# Tuning a minibinder against the ascorbate-specific PTS EIIA component

The surface this binder covers is formed mainly by a helix and a neighbouring loop of the ascorbate-specific PTS system EIIA component from Mediterraneibacter. It includes exposed leucine, valine, alanine and aromatic side chains, along with several charged ones. The binder is a helical miniprotein of 94 residues.

Target sequence: MLSEYLNEKTIRTNIAASDWKEAIQKAGQILVDEGIAENTYIEAMIENGEVNGGYFVLVPGVAVPHAKSEAGVNKVGMSLMTLKEPINFITSPNNPVKLVICLAATDNNTHIDALKLLADFLGDEDSVCQVMQAKERKEVINVLNQYN

Starting binder: SEEERRRYKREVLAEFNRLVQELKDAVERGESDERLLSIIRKMRKIVEGEVIDREILKHMLEKFEEMENNLDDKKIIRKGRRIVQALFNAALFQ

Here is the predicted structure of the unmutated complex.
Amino acid sequence: MLSEYLNEKTIRTNIAASDWKEAIQKAGQILVDEGIAENTYIEAMIENGEVNGGYFVLVPGVAVPHAKSEAGVNKVGMSLMTLKEPINFITSPNNPVKLVICLAATDNNTHIDALKLLADFLGDEDSVCQVMQAKERKEVINVLNQYN
Amino acid sequence: SEEERRRYKREVLAEFNRLVQELKDAVERGESDERLLSIIRKMRKIVEGEVIDREILKHMLEKFEEMENNLDDKKIIRKGRRIVQALFNAALFQ
């Protein structure tokens, strides 16, 4: 269930970030603070963003940074961060980004399973828009409860 | 075997194309959103299948884009395209 990974501990709203690297650093720090991943995983997500960053922006306005589990994933987890102001990731037709969901998975199969949990949410334009406009974590949680 | 993988890919594409036609027909007949969603759920299961490679996902994405451009604007078809687009973008990283 999506609420197992995205809850009050892993959601932050209205966060300032000046560029996509800072956005990944801040969203990834949530994973580190919760013991889901190590600092080396944040570095790996940024490195992947430099090489493949356009593919992180999965739908308009939403980036889903991730990297290989070998870079420092301890357990399956997610973080969700809404940005105060939208920013651009490296070349993507889905820019600008207002919503960053970091994904940590212990292997490729759990990575795909985690994306399947997000898929119904990401496919719902209205729900994504509501989350992007949310100013408090409670608003985000209320929207995400529809996908349990 | 390589021959088994090629046969599997052809069967997956054939089934997806049948569902594309079924969805087009249902939209043109003005069938209910419930019916359209049931067809899209079947298409999603194909996309979520374990060994979906990049060429198959690209084909599926192209078909959704074609339907979205050529049929009356349906929120449900756009939802299906967004799901496939998200999975395709994520699969490029694999």
């Amino acid at each position: 269930m999506l609420s197992e990974y995205l809850n009050e501990k892993t959601i932050r709203t209205n966060i300032a970030a000046s560029d996509w690297k800072e956005a990944i650093q801040k969203a990834g720090q949530i994973l580190v603070d919760e013991g889901i991943a190590e600092n080396t995983y944040i570095e790996a997500m940024i490195e992947n963003g430099e090489v493949n960053g356009g593919y992180f922006v999965l739908v308009p306005g939403v980036a889903v940074p991730h990297a290989k589990s070998e870079a420092g994933v301890n357990k399956v987890g997610m973080s969700l961060m809404t940005l105060k102001e939208p920013i651009n990731f490296i070349t993507s037709p889905n820019n600008p980004v207002k919503l960053v969901i970091c994904l940590a998975a212990t292997d490729n199969n759990t990575h795909i399973d985690a994306l399947k949990l997000l898929a119904d949410f990401l496919g719902d334009e209205d729900s994504v828009c509501q989350v992007m406009q949310a100013k408090e974590r409670k608003e985000v949680i209320n929207v995400l409860n529809q996908y349990n | 075997s390589e021959e088994e993988r090629r046969r599997y890919k052809r069967e997956v594409l054939a089934e997806f194309n049948r569902l594309v036609q079924e969805l087009k027909d249902a939209v043109e007949r003005g069938e209910s959103d419930e019916r359209l969603l049931s067809i899209i759920r079947k298409m999603r299961k194909i996309v979520e299948g374990e060994v979906i490679d990049r060429e198959i996902l690209k084909h599926m994405l192209e078909k959704f884009e074609e339907m979205e451009n050529n049929l009356d604007d349906k929120k449900i078809i756009r939802k299906g395209r967004r799901i496939v687009q998200a999975l395709f973008n994520a699969a490029l990283f694999q």

All structures and outcomes here are computed, so each verdict comes from a prediction rather than an assay. Every mutant is compared with the parent sequence, meaning the best design up to that point.

## 1. R10K

Binder Arg10 sits in helix 1 and has no consistent contact with the target. The predicted verdict on R10K is that it is inconsequential. Lys10 finds no partner either, and the positive charge is conserved, which may be why so little happens. The parent sequence stays as it is.

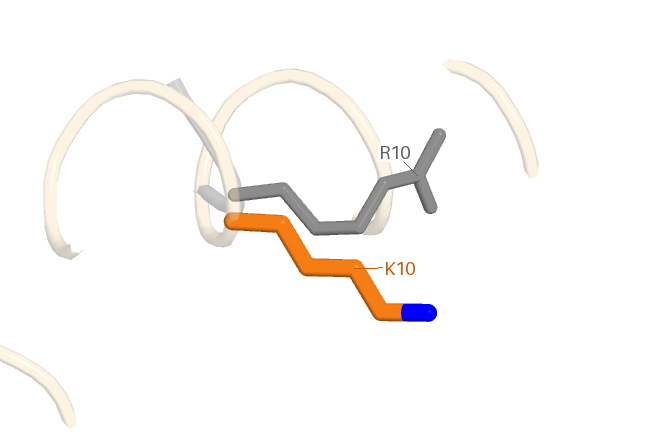
R10K, with the old side chain gray and the new one orange; target residues, blue in these close-ups, are too distant to appear here. Dashes in these pictures mark polar contacts in a single prediction; the description keeps to bonds found in a majority of the models.

## 2. R82M

Arg82, in binder helix 4, lies against target Val59, Gly123 and Glu125 and hydrogen bonds to the backbone of Leu122. The R82M mutant is predicted to bind less strongly than the parent sequence.

It cannot be placed reliably on the target, so its contacts are unknown. Methionine is long and flexible but cannot donate a side-chain hydrogen bond, and losing both that bond and a positive charge beside an acidic patch is the likely cost. Arg82 stays.

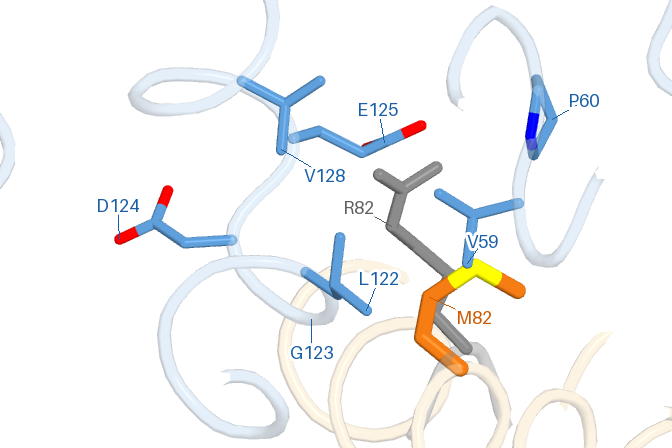
R82M, laid onto the parent's pose, with target Val59, Leu122, Gly123 and Glu125 among the residues shown.

## 3. K75D

Lys75, also in binder helix 4, forms a salt bridge with target Asp126. Modelled binding strength for K75D seems lower than for the parent sequence. No dependable bound arrangement emerges, but the charge reversal plausibly turns attraction to Asp126 into repulsion. The change is dropped.

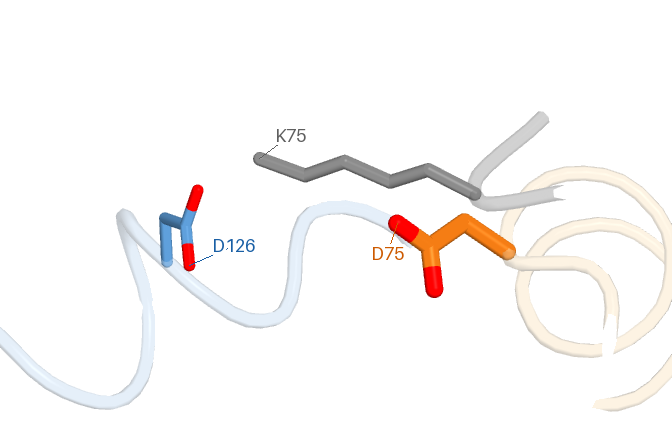
K75D beside target Asp126.

## 4. K79R

One turn further along helix 4, binder Lys79 rests against target Gly123. If K79R is tested, the prediction is that it should come out ahead of the parent sequence.

Arg79 keeps the Gly123 contact and also reaches target Asp124, touching it and forming a salt bridge. Arginine's longer reach and broad guanidinium group probably suit this acidic edge better than lysine's single amine. K79R is carried forward.

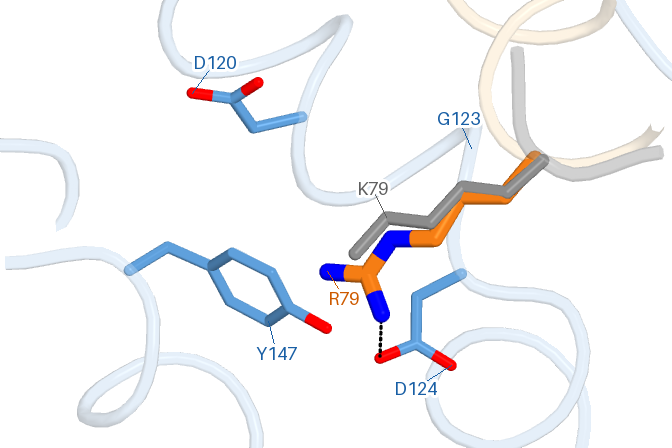
K79R with target Asp120, Gly123, Asp124 and Tyr147.

## 5. D73N

Binder Asp73 lies in the loop before helix 4, without a lasting target contact. With D73N, predicted affinity increases.

Asn73 does not engage the target either, so the contacts do not explain the gain. Removing a negative charge might ease the approach to an acidic surface, though that is conjecture. D73N joins the parent sequence.

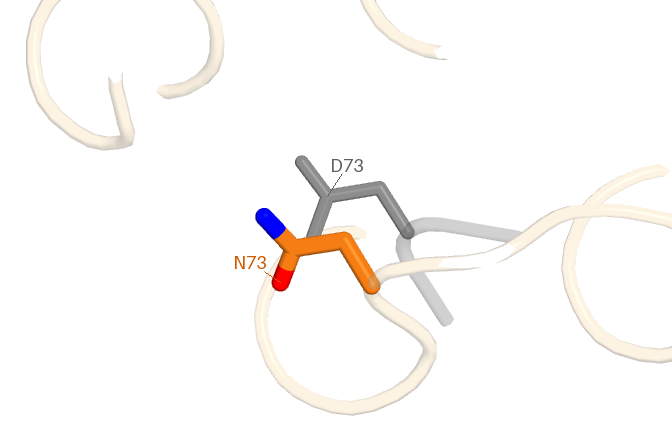
D73N, with no target residue near enough to draw.

## 6. R10K

Binder Arg10, still without a regular partner on the target, is changed to lysine again, now alongside K79R and D73N. The computed verdict this time is beneficial.

Lys10 makes no stable contact, leaving the improvement without a clear structural cause. Since the same change is neutral in mutant 1, the effect may depend on the surrounding sequence or reflect variation between predictions. R10K is kept.

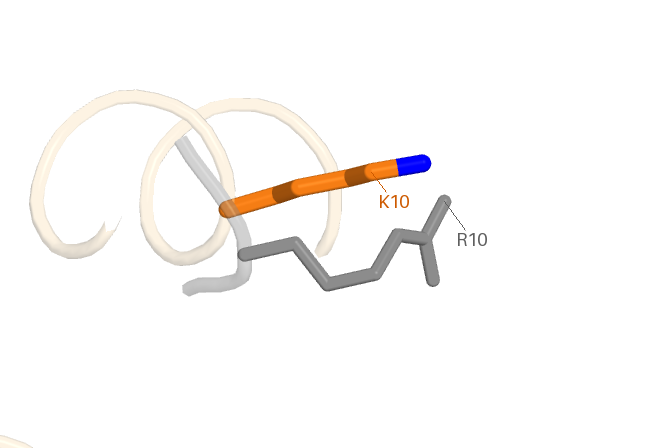
R10K in the updated parent sequence, with no target residue within drawing range.

## 7. E48D, I83K and F93Q

Three binder positions change together. Glu48 in helix 2 hydrogen bonds through its backbone to target Lys116, Ile83 in helix 4 sits against target Ala119 and Asp120, and Phe93 in the terminal loop leans on target Tyr55. This mutant is expected to bind far less strongly than the parent sequence.

Asp48 retains the backbone bond. Lys83 still touches Ala119 and forms a salt bridge with Asp120. Gln93 contacts target Tyr55 and Phe56, with hydrogen bonds to the Tyr55 backbone and His66. Binder Leu87 also gains contact with target Leu115.

These additions look attractive, but polar groups must shed water to enter an interface, and their new bonds may not repay the loss of two hydrophobic side chains. No single change can be blamed, and all three are discarded.

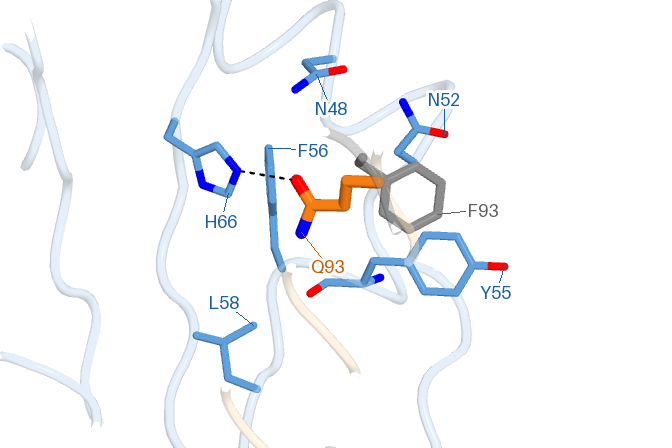
F93Q among target Asn48, Asn52, Tyr55, Phe56, Leu58 and His66.

## 8. R81K

Arg81 belongs to binder helix 4 but has no persistent contact with the target. Computed binding for R81K appears weaker than for the parent sequence. Lys81 also lacks a partner, so the interface offers no explanation. Arg81 is retained.

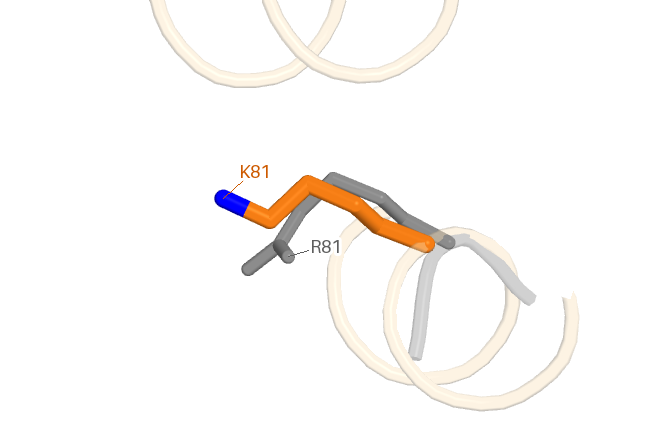
R81K, with no target residue close enough to show.

## 9. N17H, R29N and Q85E

Binder Asn17 and Arg29, both in helix 1, make no sustained target contact, while Gln85 in helix 4 only grazes target Leu58. Put to the test, this mutant is predicted to finish far ahead of the parent sequence.

His17 now rests on target Pro93, and Glu85 lies against target Val59 and hydrogen bonds to target Asn94. Asn29 remains unengaged. The whole binder also shifts: its Arg6 meets target Val51 and hydrogen bonds to Asn52, and its Asp53 takes over from its Ile52 against target Ile112. The salt bridges from binder Arg44 and Lys75 to target Asp120 and Asp126, respectively, disappear.

The gain probably comes from a new seating that brings helix 1 into the interface, although the credit cannot be divided among the changes. All three are carried forward.

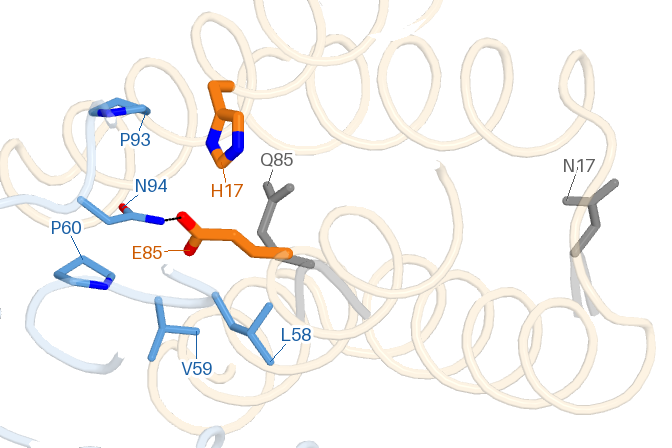
Q85E and N17H with target Leu58, Val59, Pro60, Pro93 and Asn94.

## 10. K58E

Binder Lys58, in helix 3, has no settled contact with the target. With K58E, affinity is expected to stay put.

Glu58 has no partner either, which may be why the charge reversal is tolerated. Binder Glu55 comes close to the similarly charged target Asp113, without an evident net penalty. The parent sequence is unchanged.

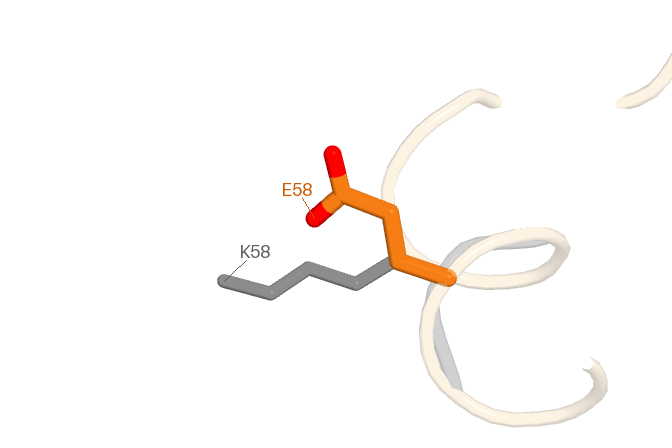
K58E, with no target residue nearby to draw.

## 11. D53P

Asp53 sits in a binder loop, against target Ile112. The prediction rates D53P as inconsequential. Pro53 only brushes Ile112, suggesting either that this contact contributes little or that proline's rigidity offsets its weakening. Asp53 stays.

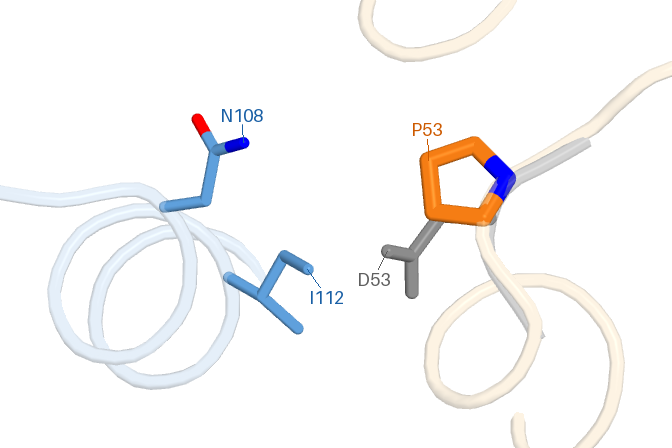
D53P near target Asn108 and Ile112.

## 12. A90L

Ala90, in binder helix 4, nestles against target Leu58 and Leu115. The A90L mutant is modelled as binding less strongly than the parent sequence.

Leu90 keeps both contacts and adds target His66. However, binder Arg6 loses target Val51 and Asn52, and binder Glu85 comes away from target Val59. The larger side chain probably acts as a wedge, gaining local contact at the expense of the wider fit. The change is rejected.

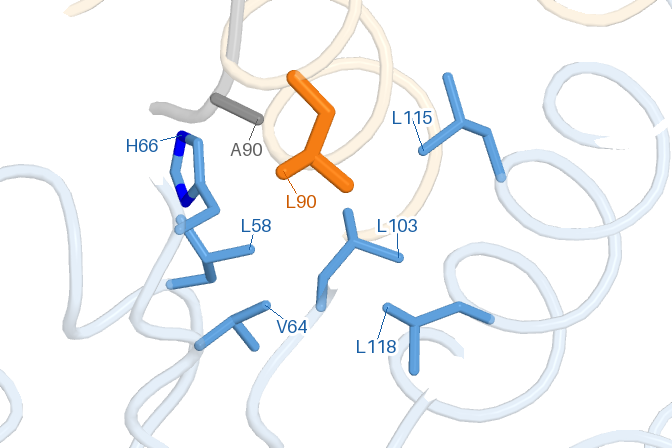
A90L surrounded by target Leu58, Val64, His66, Leu103, Leu115 and Leu118.

## 13. R81K

Binder Arg81 still has no regular target contact in the shifted complex, where lysine is tried again. Predicted binding strength seems level with the parent sequence. Lys81 likewise stays out of the interface, and the contacts do not reveal why the penalty in mutant 8 is absent here. Arg81 remains.

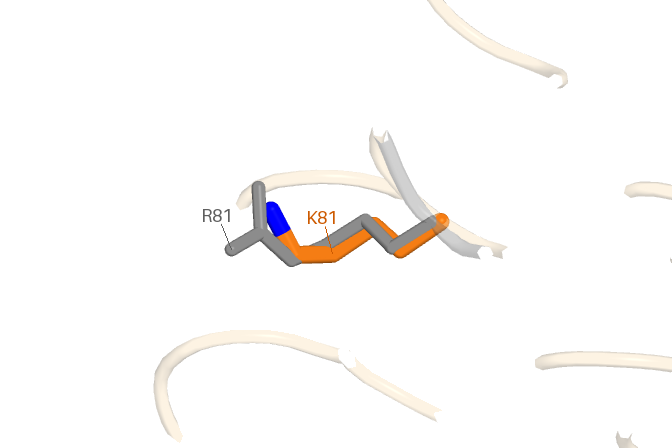
R81K in the shifted complex, with no target residue in drawing range.

## 14. L87F

Binder Leu87, in helix 4, touches target Ala119. In a test, L87F would be expected to fall behind the parent sequence.

Phe87 spreads across target Leu115, Lys116 and Ala119. Binder Glu55 gains contact with target Ile112, and binder Arg79 forms a salt bridge with target Asp120. In exchange, Asp120 loses its hydrogen bond with binder His59 and its contact with binder Ile83, while binder Glu85 parts from target Val59. As with A90L, extra bulk seems to disturb the neighbouring fit. Leu87 is kept.

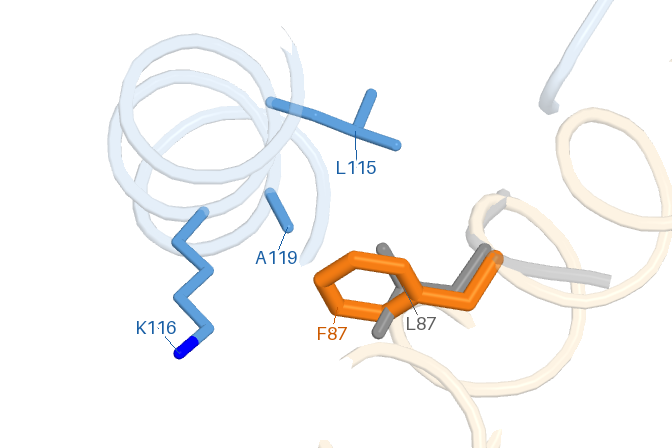
L87F against target Leu115, Lys116 and Ala119.

## 15. R6L

Arg6, in binder helix 1, lies on target Val51 and hydrogen bonds to target Asn52. With R6L, predicted affinity stays about the same.

Leu6 loses the hydrogen bond and only skims both residues. This suggests that these contacts are dispensable, and that their loss alone is unlikely to explain the A90L result. The change is not adopted.

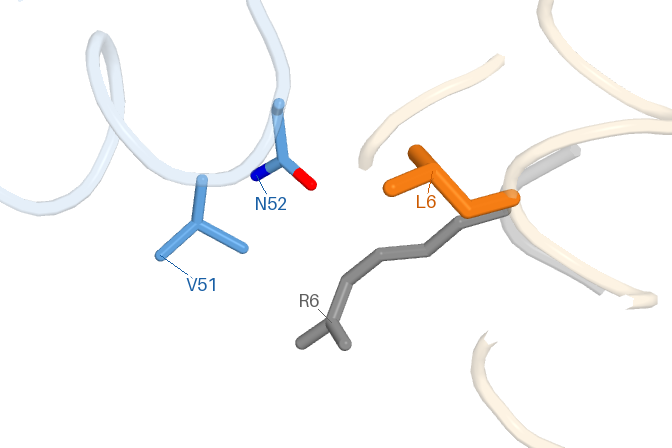
R6L beside target Val51 and Asn52.

## The resulting design

The best design carries R10K, N17H, R29N, D73N, K79R and Q85E. It is predicted to bind far better than the starting binder, and its interface is modelled with confidence.

Final sequence: SEEERRRYKKEVLAEFHRLVQELKDAVENGESDERLLSIIRKMRKIVEGEVIDREILKHMLEKFEEMENNLDNKKIIRRGRRIVEALFNAALFQ

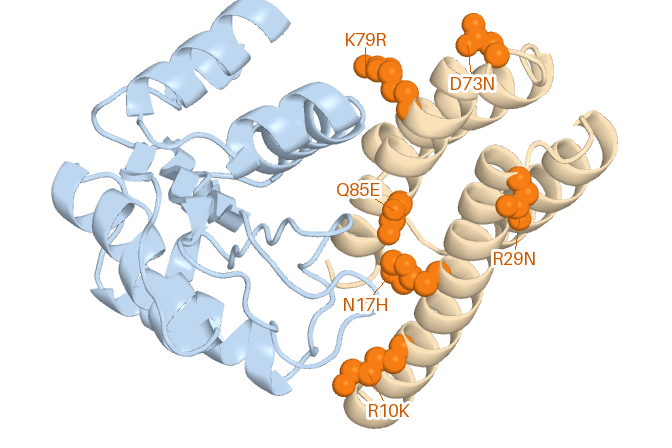
The final complex, with the target pale blue, the binder pale orange and side chains that differ from the start as orange spheres.

## What this target wants from a binder

The predictions favor a closely fitting hydrophobic face on binder helix 4. Ile83, Ala86, Leu87 and Ala90 together cover target Leu58, Leu115 and Ala119, with alanine preferred over leucine at 90 and leucine over phenylalanine at 87. Binder Phe93 extends this face to target Tyr55, while binder Arg82 and Asn89 hydrogen bond to the target backbone at Leu122 and Leu58, respectively.

Near the target's acidic edge, the predictions favor arginine at binder positions 79 and 82, although Arg79 retains only its Gly123 contact in the final complex. Binder His17 and Glu85, favored as part of a joint change, reach target Pro93 and Asn94. From binder helix 3, Glu55, Ile56 and His59 meet target Lys116, Ile112 and Asp120, though no mutant tests those positions directly.

The changes to avoid, on these predictions, are extra bulk at binder positions 87 and 90, the loss of Arg82, an acid at 75 (at least in the starting pose), and the combination that makes Ile83 and Phe93 polar while shortening Glu48. Several of these add contacts and still fare worse, so the predictions favor preserving the fit of the whole interface over adding contact at one spot.